# Designing a helical minibinder against a LexA family protein

How can a small helical protein cover exposed aromatic rings while also satisfying the polar groups among them? That was the problem posed by a LexA family protein from Tepidiforma. Rings offer broad surfaces for burial, but they demand a close fit, and neighbouring charges need either partners or water.

The target sequence, possibly a single domain of the protein: MRPLVSDLELLRAIAAHIEEHGVPPTYRELAQRVGIRHVSVAFYGTCRLIDRGWVRMAWFARSRAIRITDAGRAALDSATPAEVTA

The starting minibinder, 76 residues long: MIEEIKRLLKELEKRLKEFRKKVKPEKLEALEGLEDHARTFRNAVKDVEKEGDKTRMNNVKKMIQIGLRNLEKLEQ

The site combined a helical face, carrying target residues F43, Y44, C47, R48 and D51, with a loop carrying W59, F60 and R62. The binder met it with helices 2 and 3. All structures and binding outcomes here were predictions, with no experiment behind them. Each variant was built from and compared with the parent, meaning the best design so far.

## 1. F41->Y

Swapped into the parent, F41->Y impaired predicted binding. In helix 2, binder F41 had packed against target F43 and W59, whereas the variant could not be placed reliably on the target. Tyrosine adds only a hydroxyl, which may have found neither room nor a partner between those rings.

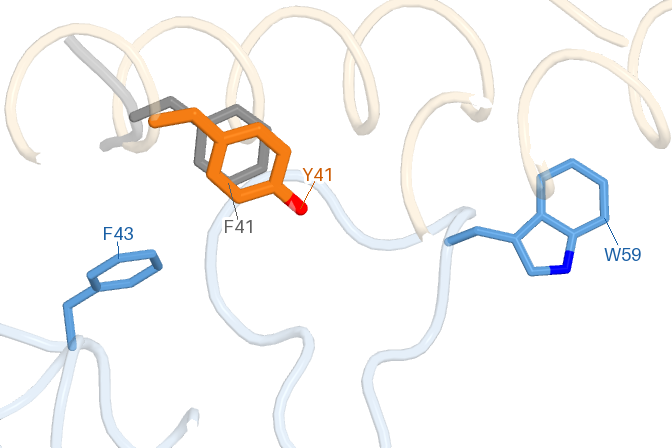
F41->Y beside target F43 and W59, with the old side chain gray, the new one orange and target residues blue. Here and below, any dashes link polar atoms that lie close in one sampled model; the text goes by what most predictions agree on, which may be fewer bonds.

## 2. L74->V

The L74->V variant was predicted to bind less strongly than the parent. Binder L74, near the end of helix 3, had only grazed target F60, yet valine left the binding arrangement uncertain. So faint a contact explained little, though valine's shorter reach and lower helix propensity could both have mattered.

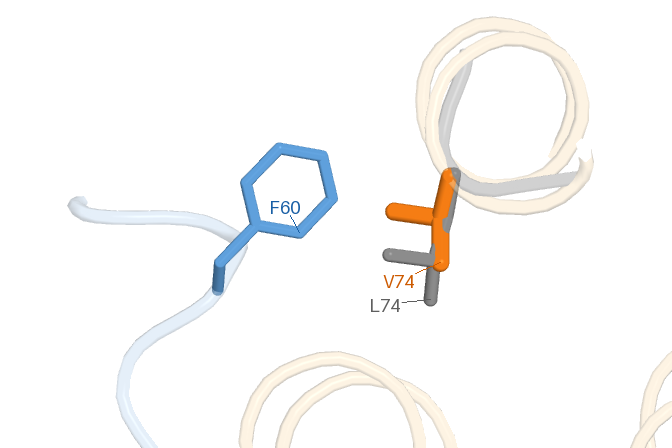
L74->V near target F60, with the variant laid onto the parent's pose.

## 3. L34->R

For L34->R, the prediction was weakened binding. Binder L34 in helix 2 had rested on target W59 and F60, and no dependable complex emerged with arginine. A charged group was probably costly to bury where leucine had supplied a nonpolar surface.

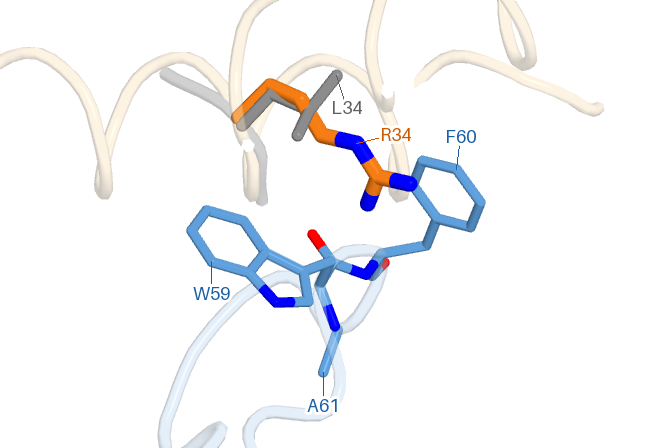
L34->R near target W59, F60 and A61, overlaid on the parent's pose.

## 4. H37->M and D47->S

Introduced together, H37->M and D47->S reduced modelled binding. Both lay in binder helix 2, where H37 had packed on target W59 and D47 had hydrogen-bonded to target S40. The variant had no well-defined placement, and the effects of losing the ring and the carboxylate could not be separated.

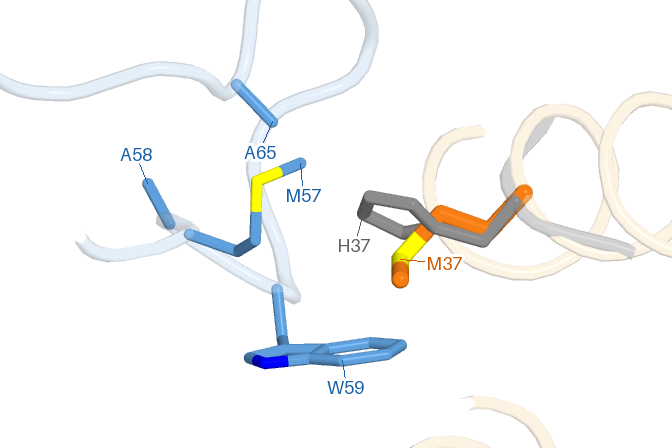
H37->M near target M57, A58, W59 and A65, superimposed on the parent's pose.

## 5. H37->V

The H37->V variant was expected to bind more weakly than the parent. With valine replacing the binder histidine that had lain against target W59, the complex was again uncertain. Neither valine nor methionine has a flat, polar ring, suggesting that hydrophobicity alone was insufficient here.

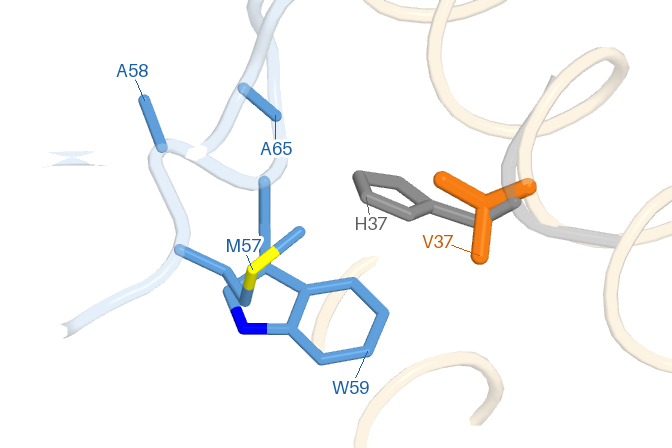
H37->V near target M57, A58, W59 and A65, shown on the parent's pose.

## 6. I66->L and G67->L

The call for I66->L with G67->L was essentially unchanged predicted binding, so the parent was kept. In binder helix 3, L66 preserved isoleucine's packing on target W59, and L67 packed where glycine had hardly reached that ring. Binder V60 gained contact with target Y44, but binder E32 and D47 stopped packing on target R62 and S40, respectively. Gains and losses may have cancelled.

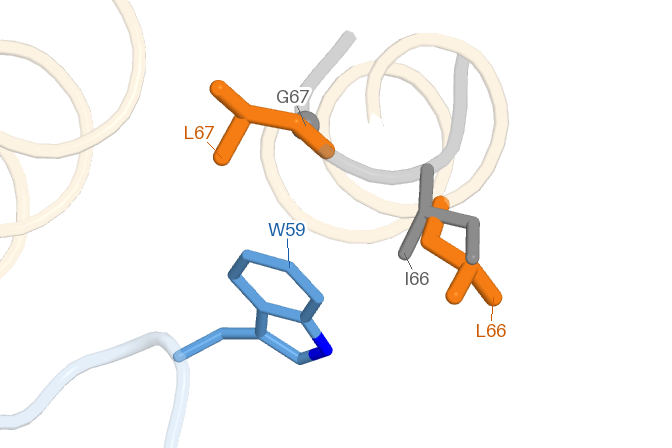
I66->L and G67->L beside target W59.

## 7. D53->A

Placed in the parent, D53->A made no appreciable difference to computed binding and was not retained. Binder D53 sat in a loop and merely brushed target M1, while alanine made no lasting contact. This peripheral carboxylate apparently contributed little.

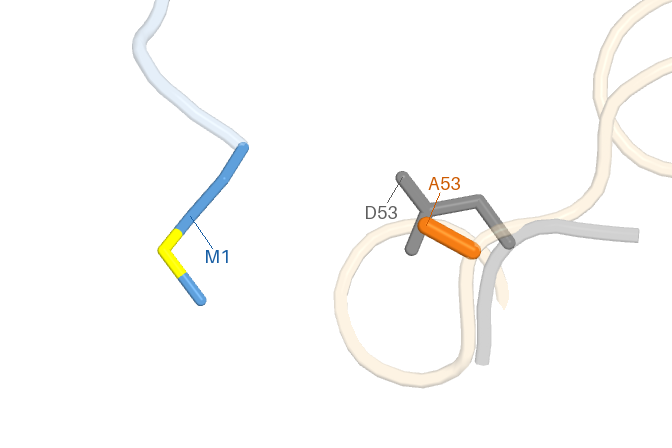
D53->A near target M1.

## 8. D47->G

The D47->G variant was predicted to bind more strongly and became the parent. Binder D47 had packed against and hydrogen-bonded to target S40. Glycine gave this up and only skimmed target Y44, while binder V60 now packed on that ring. Removing the side chain may have eased the approach or spared the cost of desolvating a charge. The V60 contact was an incomplete explanation, since it had also appeared in variant 6 without a net gain.

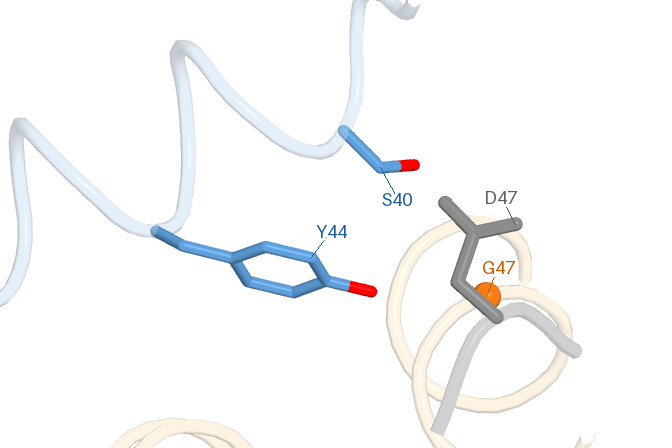
D47->G near target S40 and Y44.

## 9. N59->Y and V60->T

For N59->Y with V60->T, predicted binding improved greatly, and both replacements in helix 3 were carried forward. Binder N59 had packed only on target C47. Tyrosine spread across target Y44, C47, R48 and D51 and hydrogen-bonded to D51. Next door, binder T60 exchanged valine's packing on target Y44 for a hydrogen bond to it.

Binder A44 and V48 lost their backbone hydrogen bonds to target Y44, and A44 also lost its packing there. A broad ring and well-placed hydroxyls plausibly outweighed those losses on this partly polar face, although neither replacement was tested alone.

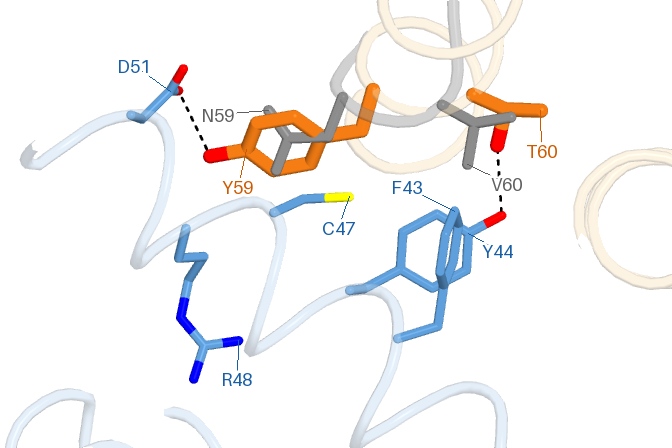
N59->Y and V60->T among target F43, Y44, C47, R48 and D51.

## 10. R56->F and G67->A

Swapped into the new parent, R56->F and G67->A sharply impaired predicted binding. In binder helix 3, F56 packed on target Y44 as arginine had, and A67 packed on target W59. Binder A44 regained its backbone hydrogen bond to target Y44, but binder Y59 lost its packing on that ring and binder L74 left target F60. The pair may have shifted the interface unfavourably, with neither replacement separately accountable.

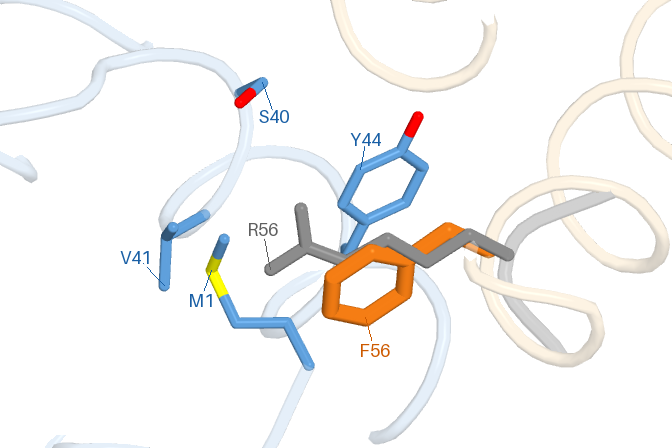
R56->F near target M1, S40, V41 and Y44.

## 11. A44->Y and M63->Y

The variant carrying A44->Y and M63->Y was modelled as binding far less strongly than the parent. In helix 2, the new tyrosine kept alanine's contact with target F43 and reached target V39 and S40. In helix 3, binder M63 had packed on target F43, C47, I50 and W59, and its replacement lost F43. Binder L74 also left target F60. The rigid rings may have fitted poorly where a small residue and a flexible one had sat.

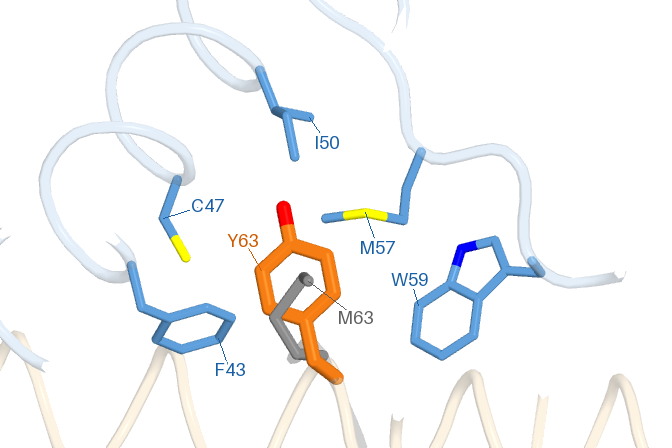
M63->Y among target F43, C47, I50, M57 and W59.

## 12. A44->T and M63->L

The prediction for A44->T with M63->L was severely weakened binding. Binder A44 and M63 had both met target F43, and this variant yielded no trustworthy arrangement. Branched side chains may have crowded that closely fitted region, but because these positions again changed together, either could have been responsible.

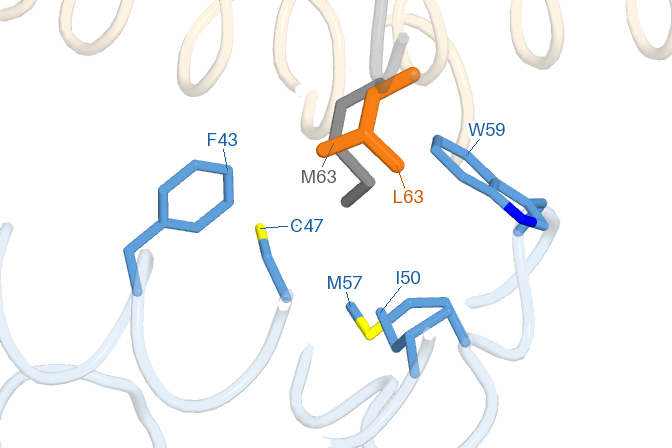
M63->L among target F43, C47, I50, M57 and W59.

## 13. L34->F

Introduced into the parent, L34->F boosted predicted binding and was carried forward. Like leucine, binder F34 packed on target W59 and F60. Binder E32 lost its salt bridge to target R62, and binder N70 its packing on target F60. The contacts alone did not explain the gain, but a larger, flat nonpolar surface may have suited these rings, consistent with the setback from arginine.

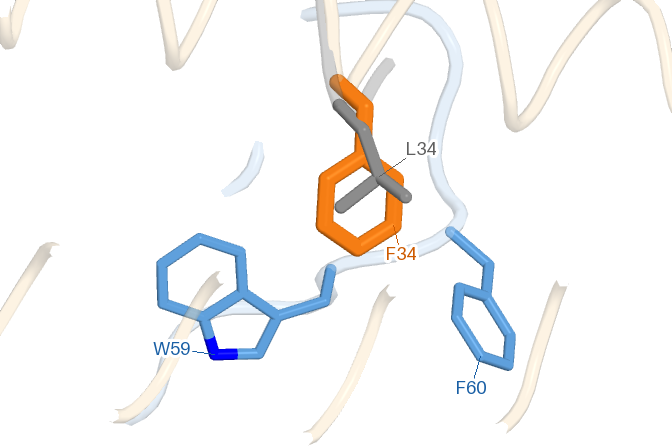
L34->F beside target W59 and F60.

## 14. Y59->W

The Y59->W variant was expected to bind much more weakly than the parent. The binder's tryptophan still packed on target Y44, C47, R48 and D51, but the hydrogen bond to D51 disappeared. This suggested that tyrosine's hydroxyl mattered, although tryptophan's bulk might also have interfered.

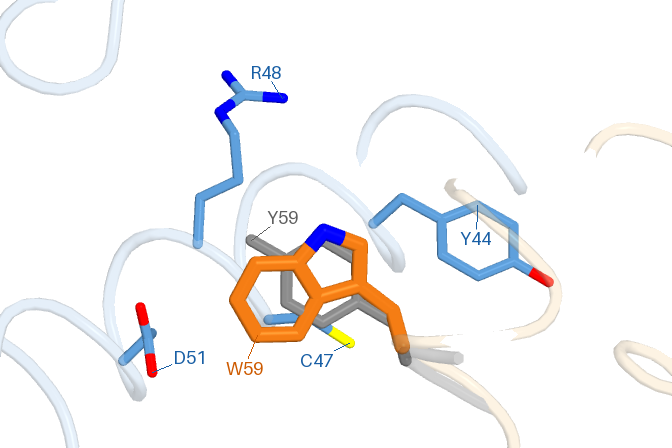
Y59->W against target Y44, C47, R48 and D51.

## 15. G33->V

For G33->V, computed binding fell steeply. Binder G33 in helix 2 had made only glancing contact with target A61 and R62, and valine left no convincing placement. Glycine probably provided clearance for the target loop.

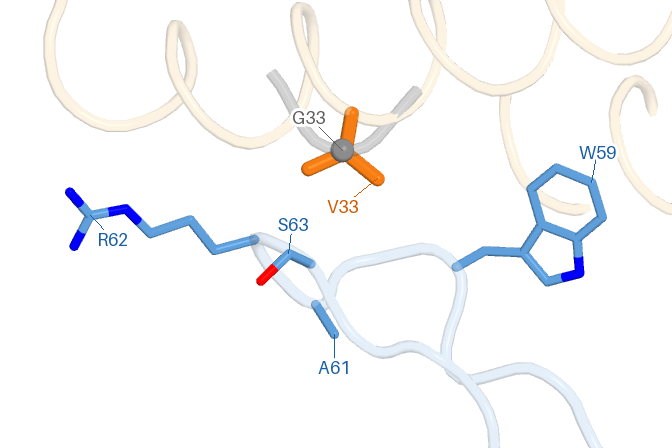
G33->V near target W59, A61, R62 and S63.

## 16. L74->Q

Placed in the parent, L74->Q greatly impaired modelled binding. Binder L74 by now packed on target F60, which glutamine scarcely reached. Binder M63 gained contact with target M57, but binder K62 lost its salt bridge to target D51. Together with the valine result, this suggested a need for both reach and nonpolar character.

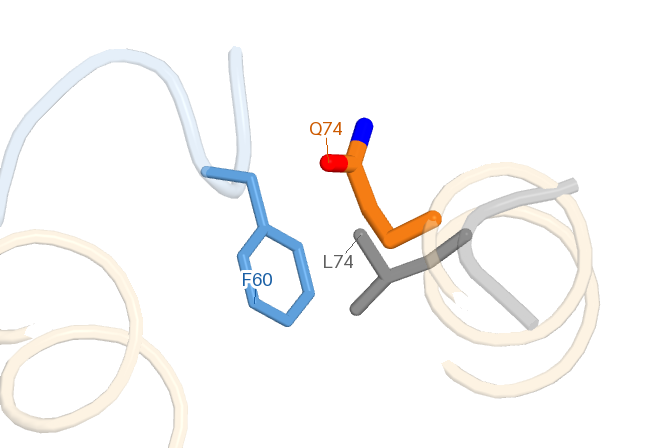
L74->Q near target F60.

## What the target favoured

The best design was variant 13, which combined L34->F, D47->G, N59->Y and V60->T. Its interface was modelled with confidence, and its predicted binding far exceeded that of the starting design.

Its sequence: MIEEIKRLLKELEKRLKEFRKKVKPEKLEALEGFEDHARTFRNAVKGVEKEGDKTRMNYTKKMIQIGLRNLEKLEQ

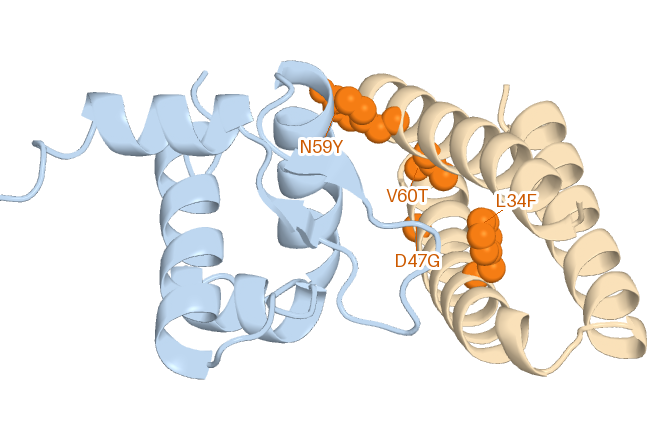
The final complex, with the target pale blue, the binder pale orange and side chains that differ from the start as orange spheres.

Around target F43, W59 and F60, the predictions favoured closely fitted rings and nonpolar side chains: binder F34, H37, F41 and L74, with M63 and I66 completing the packing. On the helical face, they favoured binder Y59 and T60 as a pair, hydrogen-bonding to target D51 and Y44, respectively, alongside the salt bridge from binder K62 to D51. Glycine was preferred at binder positions 33 and 47.

The predictions argued against arginine at binder position 34, valine at 33 or 37, tyrosine at 41, tryptophan at 59, and a shorter or polar residue at 74. Binder A44, R56 and M63 also seemed best left alone, though that evidence came only from paired replacements. Added bulk was favoured only where its shape and polar groups appeared to match the target surface beneath it.